The surface this binder covered on the acyl carrier protein from Thiohalocapsa was a patch of helices and adjoining loops, with leucines, aromatic rings and a proline set among polar and charged side chains. All structures here were computed, and each effect I describe rests on how favorable a predicted interface looked, with nothing measured.

Target sequence: MDQEVCVLDSERVRDEVVAALRAVAPEVDVDALDPEVNFRDQLELDSVDYLNFVLGVERAFGVQVPALDFPRLSCLRGCLEYLGGS

Starting binder, 93 residues: SPSEEDLKGLQEILAAMDIIFNDAEFLYEFSKIFGPKEKEFRRGLYLLIWYMFKQKGVEDDELYQIALDRLDEKFDEVYEILQAELAEKAAAQ

In silico complex, binder last:
């Protein structure tokens, strides 16, 4: 039954992901961001920045992201699918 | 000496590492995040192991070193898997 609580507010999911992204990339123009392209290919993020992004997502959503799922959070579309589908 | 819970955490981390090290698609996608060159890819895997320890709350330095030693032992093999996958993806484009 947790799908009733989590999956139907996709605008909220996007806002939280964007907030986590801005915490590590404050100058990002999210409207110019290609949702299907890796963050690292279109933003100046280093490895620690990306890790801090994932930690920020965990805090915002109250989840732990298994290591096997890391690549699913590499772009905006992936984040929305991963977090919106829970 | 480490607790039973910490040892269980290490066992789970090592199992996850074994899965990751043999998963060419994971390694390919991971390299897009952390970079495909040897030094940066190795560093990315170290950060991932650190993350797994943090997530499980295992704070024993000896157990952490066991996981790092496992990566160091396997890294050449892991990197060959990545290089083969990068070559395959490039040829398919």

In the starting model, the binder's first helix touched target Leu68, its second ran past target Pro71, Tyr50 and Arg40, and its third lay across target Leu51, Leu55, Glu58 and Phe70. Each mutant was built on the best design so far, which I call the template, and its substitutions were dropped unless I say they were kept. Substitutions always refer to the binder.

When the binder carried F34S, the complex was predicted to form far less readily. Phe34, in the second helix, had rested against target Ser47 and Tyr50 while its backbone hydrogen-bonded to target Arg40. The mutant could not be placed on the target with confidence, presumably because a small polar serine offered little of the ring's packing surface.

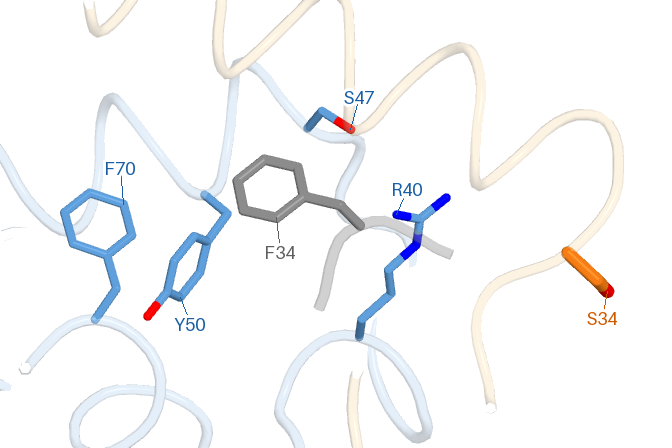
F34S overlaid on the template's pose near target Arg40, Ser47, Tyr50 and Phe70, with the old side chain gray, the new one orange and target residues blue. Only one of the repeated predictions is pictured each time, with dashes for its possible hydrogen bonds; the discussion ignores those that don't recur across predictions.

With K32Q and I33E in place, predicted binding was much worse, and no reliable pose emerged. In the same helix, Lys32 had touched target Asn38, and Ile33 had packed against target Tyr50 and Ser74, with a backbone hydrogen bond to target Arg40. Burying a carboxylate in place of isoleucine would be costly, though this pair alone could not separate the two effects.

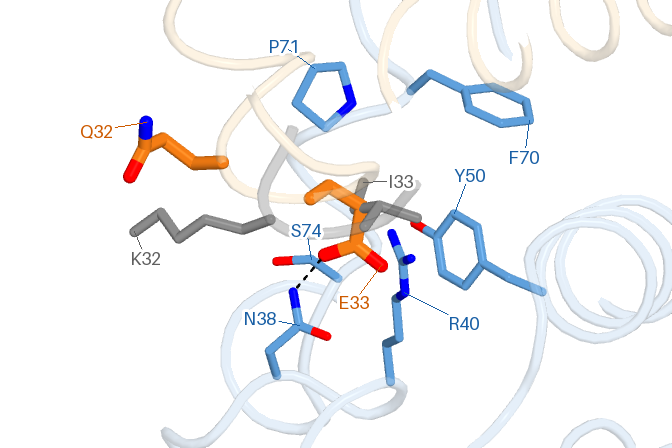
K32Q and I33E beside target Asn38, Arg40, Tyr50, Phe70, Pro71 and Ser74.

The K32Q and K54R mutant, modelled with the target, seemed a stronger binder and became the template. Gln32 only grazed target Asn38 and Arg40. In the third helix, Arg54 kept the lysine's contact with target Leu55 and added a salt bridge to target Glu58, while binder Ile33 picked up target Pro71. The salt bridge was an appealing explanation, but neither substitution was tested alone. Since glutamine was tolerated here, I33E looked the likelier cause of the previous loss.

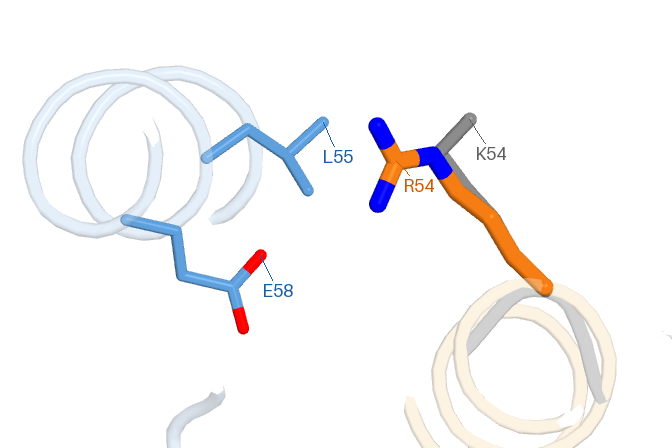
K54R next to target Leu55 and Glu58.

Relative to that template, Y51I seemed to strongly disfavor the computed complex, leaving its arrangement uncertain. Binder Tyr51, in the third helix, had lain against target Leu51, Val54, Leu55, Glu58 and Phe70, and hydrogen-bonded to target Glu58 and the backbone of target Val65. Isoleucine is hydrophobic too, but it has neither the reach nor the hydroxyl to do both jobs.

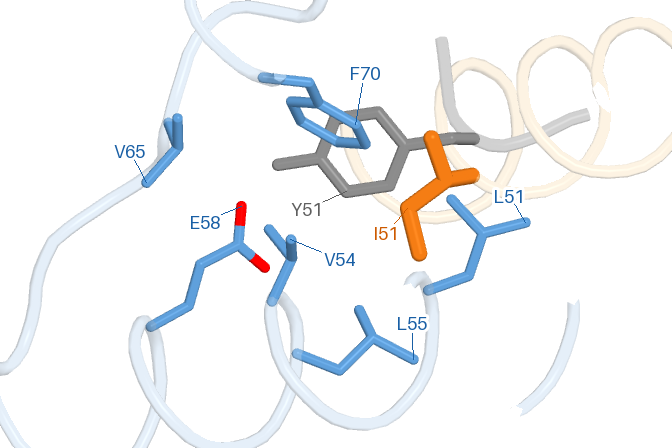
Y51I among target Leu51, Val54, Leu55, Glu58, Val65 and Phe70.

Given F34V, the binder was expected to form its complex far less readily, and it found no dependable pose. In this template Phe34 reached target Phe70 as well as Ser47 and Tyr50. Being nonpolar was apparently not enough, as valine is short and its branching also suits a helix poorly.

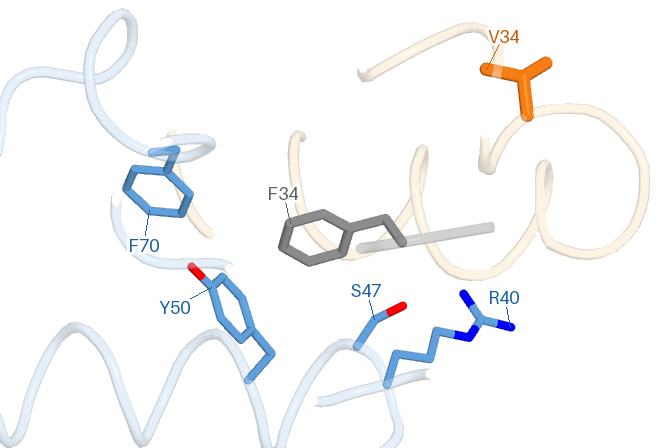
F34V superimposed on the template's pose, with target Arg40, Ser47, Tyr50 and Phe70.

With E40Q and L48R together, the modelled binder plausibly bound much worse and had no settled position. Both sites were in the third helix, where Glu40 had made a salt bridge to target Arg40 and Leu48 had packed against target Ala67 and Phe70. The pair removed one charge and pushed another toward a nonpolar patch, and either could have contributed.

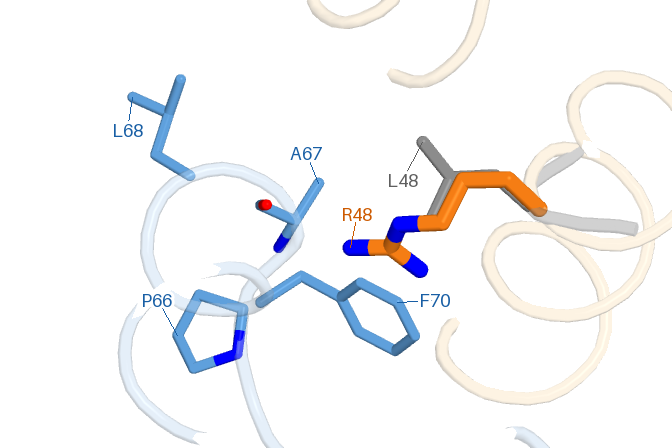
L48R near target Pro66, Ala67, Leu68 and Phe70.

The E40R mutant was modelled as a weaker binder. Its new arginine sat close to the target's own Arg40, so an attractive pair had become two neighboring positive charges. Repulsion was the natural reading.

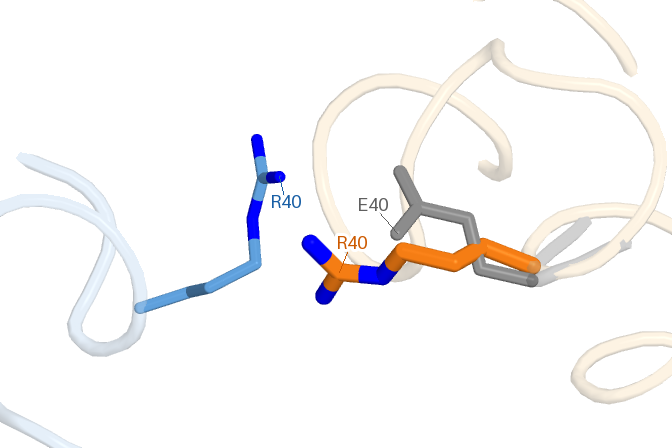
E40R facing target Arg40.

Compared with the template, F34A with E40Q seemed to disfavor the predicted complex. Ala34 just brushed target Arg40 and Ser47, without the ring's packing on target Tyr50 and Phe70. Gln40 kept only a faint contact with target Arg40, and binder Leu47 gained target Val48. The contacts did not explain why this pair cost less than serine or valine at position 34 alone. It did retain a pose with E40Q present, which cast suspicion on L48R in the earlier pair.

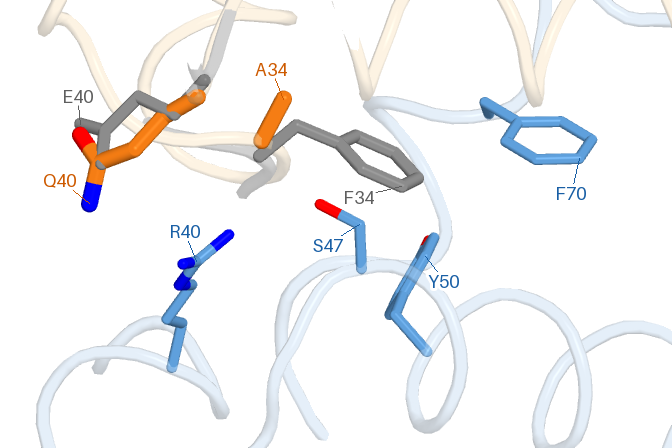
F34A and E40Q with target Arg40, Ser47, Tyr50 and Phe70.

Once the binder had L48E, the complex was predicted to form far less readily, with no trustworthy placement. Target Ala67 and Phe70, which the leucine had covered, offered nothing to compensate a buried carboxylate. Both charges had now fared badly here, suggesting a need for a nonpolar side chain.

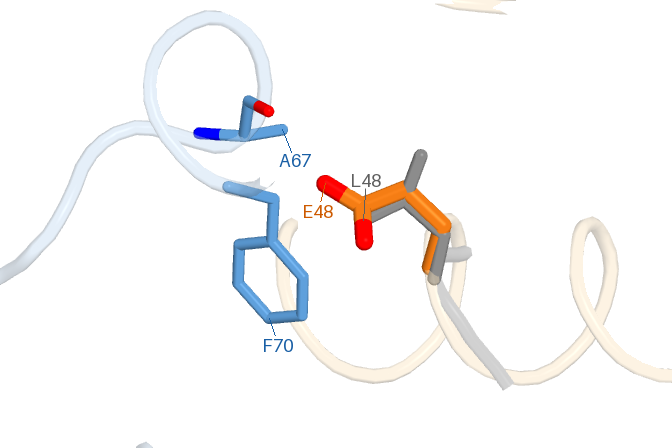
L48E laid onto the template's pose by target Ala67 and Phe70.

With Q55R in place, computed binding was much poorer and the pose was in doubt. Gln55, in the third helix, had hydrogen-bonded to target Glu58 and the backbone of target Val65, and had both packed against target Gln64 and bonded to it through its own backbone. Arginine might look attractive near a glutamate, but it is longer and its side chain cannot accept hydrogen bonds, so it probably fitted this network badly.

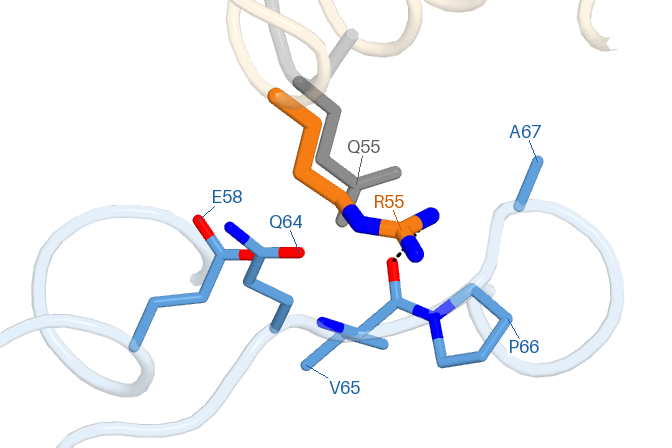
Q55R alongside target Glu58, Gln64, Val65, Pro66 and Ala67.

The L47Y mutant appeared weaker in the modelled complex. Binder Leu47, in the third helix, had touched target Ser47 and Leu51. Tyrosine kept target Ser47 but traded target Leu51 for Val48, suggesting that the larger, flatter side chain fitted less well against the target's leucine.

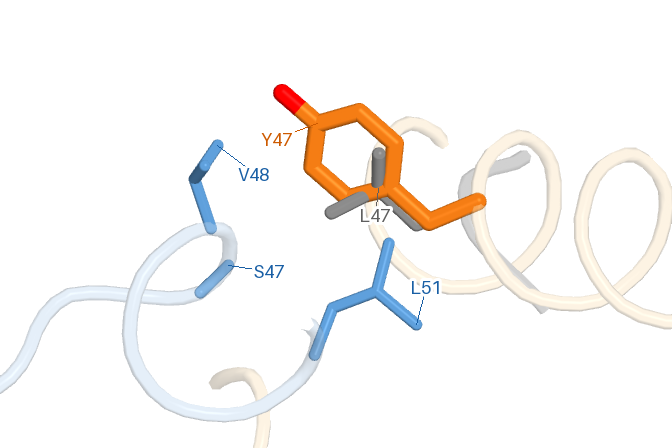
L47Y with target Ser47, Val48 and Leu51.

Against the same template, L47S seemed to heavily disfavor complex formation, and the prediction gave no convincing pose. Serine was presumably too small and polar to replace the leucine's packing on target Ser47 and Leu51.

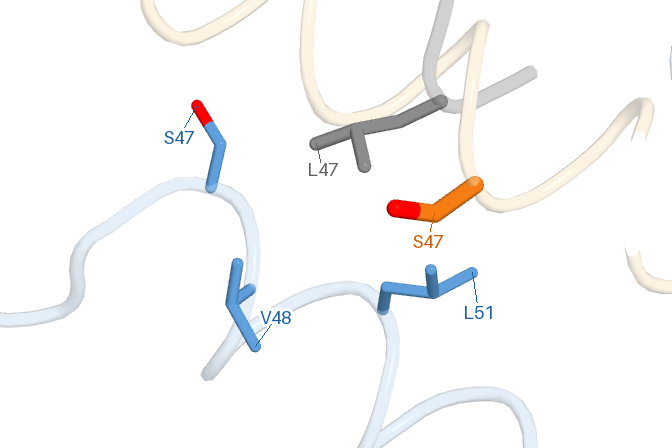
L47S overlaid on the template's pose at target Ser47, Val48 and Leu51.

When the binder took A16T, the complex was predicted to form more readily, and this mutant became the template. Ala16, in the first helix, had made no consistent contact with the target, whereas threonine lightly touched target Ala67 and Leu68. The extra bulk may have begun to fill a gap, although so faint a contact explained the gain only in part.

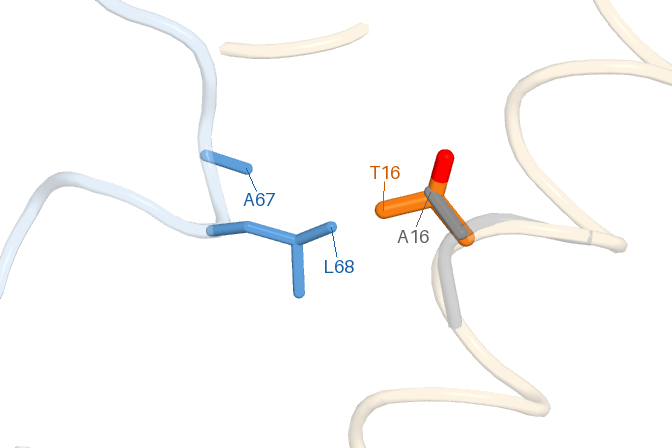
A16T near target Ala67 and Leu68.

With M52F, the binder was expected to bind much worse, and it could not be positioned reliably. Met52, in the third helix, had leaned on target Ala67. A flexible methionine can adapt to a tight space, and a rigid ring may simply not have fitted.

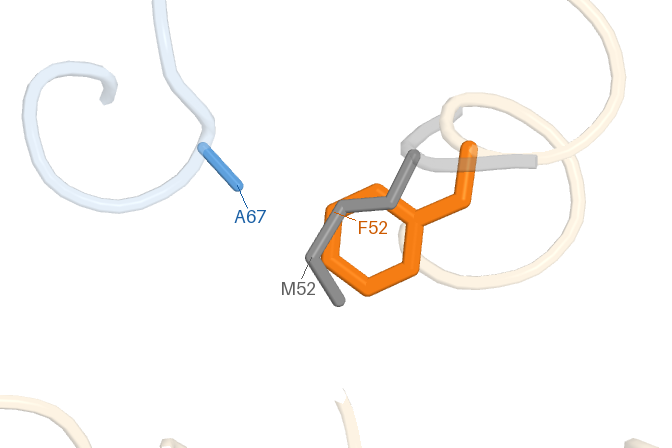
M52F beside target Ala67.

The F34A and M52W mutant was seemingly a far weaker binder in the model, again without a credible pose. It removed the ring that met target Ser47, Tyr50 and Phe70 and put an even larger one where methionine met target Ala67. Both moves resembled earlier losses, so I could not assign the effect to either.

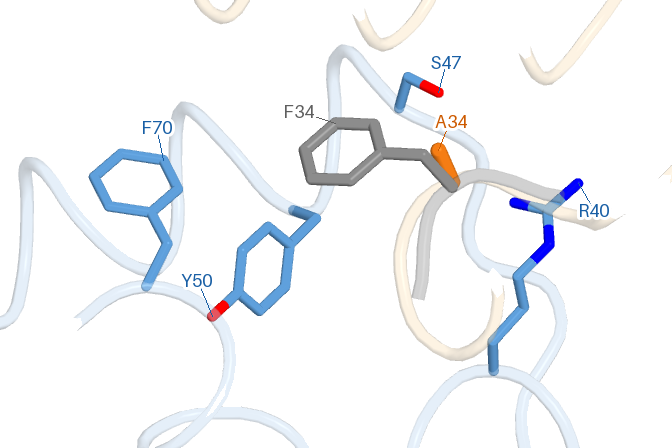
F34A with target Arg40, Ser47, Tyr50 and Phe70.

Relative to the template, L47N seemed to disfavor the modelled complex. Asparagine only skimmed target Ser47, Val48 and Leu51. Binder Trp50 gained target Leu55, but the backbones of binder Ile33 and Phe34 lost their hydrogen bonds to target Arg40. Asparagine is close to leucine in shape, which may be why it cost less than serine, yet its polar amide was probably a poor match for this spot.

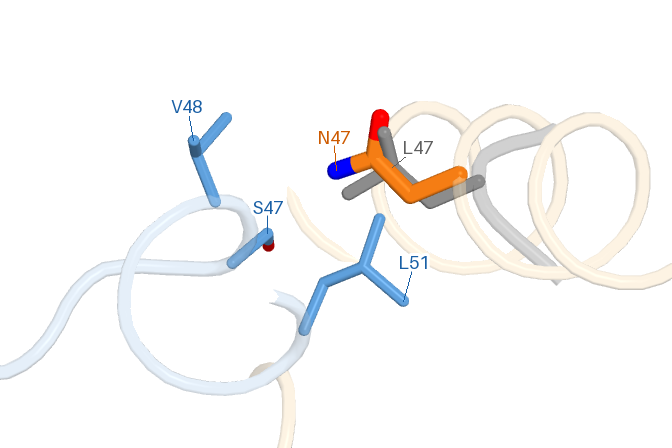
L47N among target Ser47, Val48 and Leu51.

When the binder received F26V, the complex was predicted to form far more readily, and the substitution went into the template. Phe26, in the second helix, had packed against target Leu68 and Pro71, while valine made no lasting contact with the target. Instead, binder Thr16 and Ile19 settled onto target Leu68, and binder Phe30 onto target Phe70. In exchange, binder Phe34 lost target Phe70 and its backbone bond to target Arg40, and binder Gln55 lost its bond to target Glu58. My inference was that the ring had kept its neighbors from seating well, so a residue that touches the target can still be in the way.

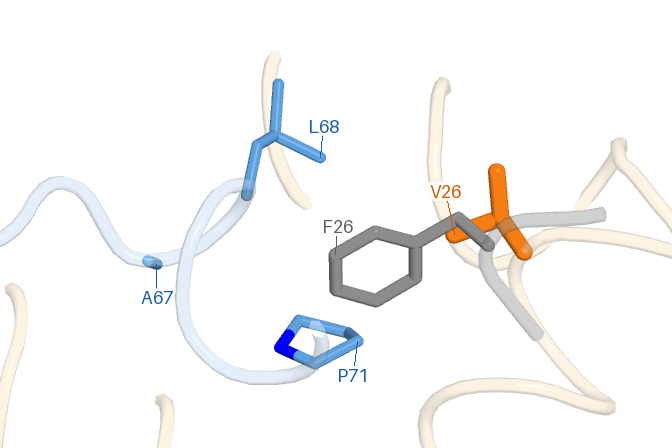
F26V near target Ala67, Leu68 and Pro71.

With Y51I placed on this new template, predicted binding was much worse. Isoleucine still packed against target Leu51 and Phe70, but lost target Leu55 and the hydrogen bonds to target Glu58 and the Val65 backbone. Binder Trp50 also let go of target Leu51. Binder Phe34 gained that leucine and recovered its backbone bond to target Arg40, and binder Gln55 bonded to target Glu58 again, but these shifts evidently did not make up for the tyrosine.

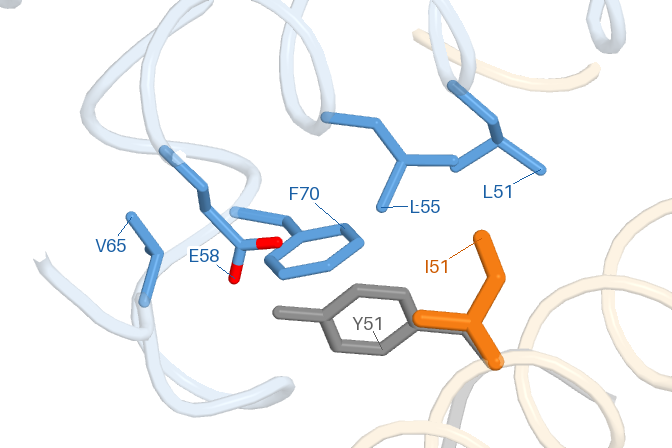
Y51I with target Leu51, Leu55, Glu58, Val65 and Phe70.

The E40D mutant, modelled with the target, seemed about the same as a binder, so the template kept its glutamate. The shorter aspartate gave up the salt bridge and only grazed target Arg40 and Ser47. Taken with E40R, this suggested that the sign of the charge mattered more than a close ion pair.

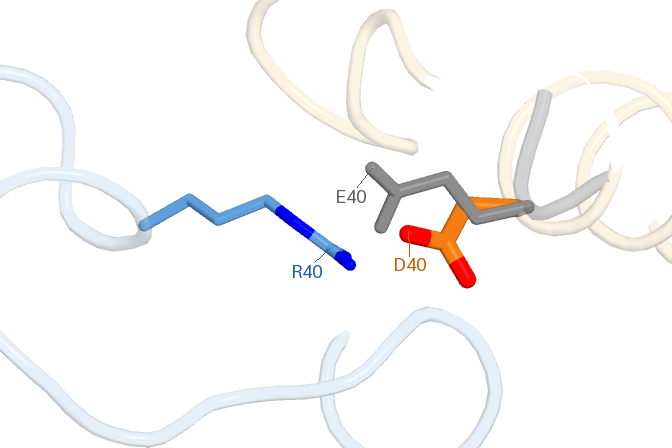
E40D facing target Arg40.

The best design overall carried A16T, F26V, K32Q and K54R. It had a confidently modelled interface and was predicted to bind far better than the start.

Its sequence: SPSEEDLKGLQEILATMDIIFNDAEVLYEFSQIFGPKEKEFRRGLYLLIWYMFRQKGVEDDELYQIALDRLDEKFDEVYEILQAELAEKAAAQ

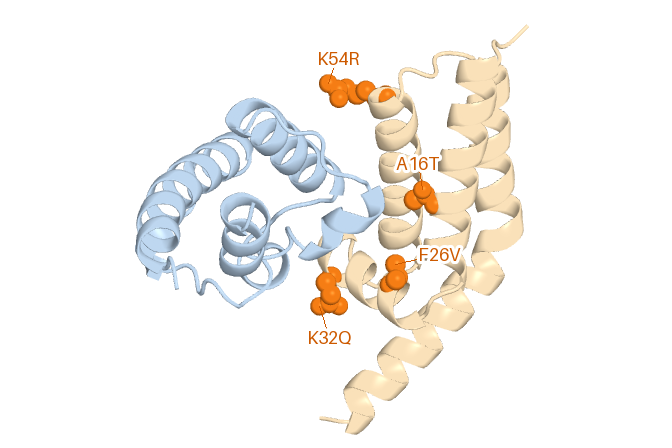
The whole final complex, with the target pale blue, the binder pale orange and the side chains that differ from the start as orange spheres.

For this target, the predictions favored a nonpolar core with well-placed polar groups around it. They favored binder Tyr51, whose ring covered target Leu51, Leu55 and Phe70 while it hydrogen-bonded to target Glu58 and the Val65 backbone, with binder Gln55 bonding to the same backbone. Around these, the preferred binder residues were Leu47 against target Ser47, Val48 and Leu51, Leu48 against target Ala67 and Phe70, and a flexible Met52 over target Ala67. In the second helix they favored a hydrophobic Ile33 by target Tyr50, Phe70 and Pro71, and the large ring of Phe34 by target Ser47.

Toward the edges, the models preferred an acidic binder residue 40 opposite target Arg40, threonine at 16 on target Leu68, and the smaller valine at 26, which appeared to let binder Ile19 and Phe30 pack. Binder Gln32 and Arg54 were supported only as a pair, and in the final model Gln32 hydrogen-bonded to target Asn38 while Arg54 no longer held a steady contact. The binder changes that the predictions argued against were charge at 48 and probably 33, small side chains at 34, polar or bulky ones at 47, isoleucine at 51, aromatic rings at 52, and arginine at 40 or 55.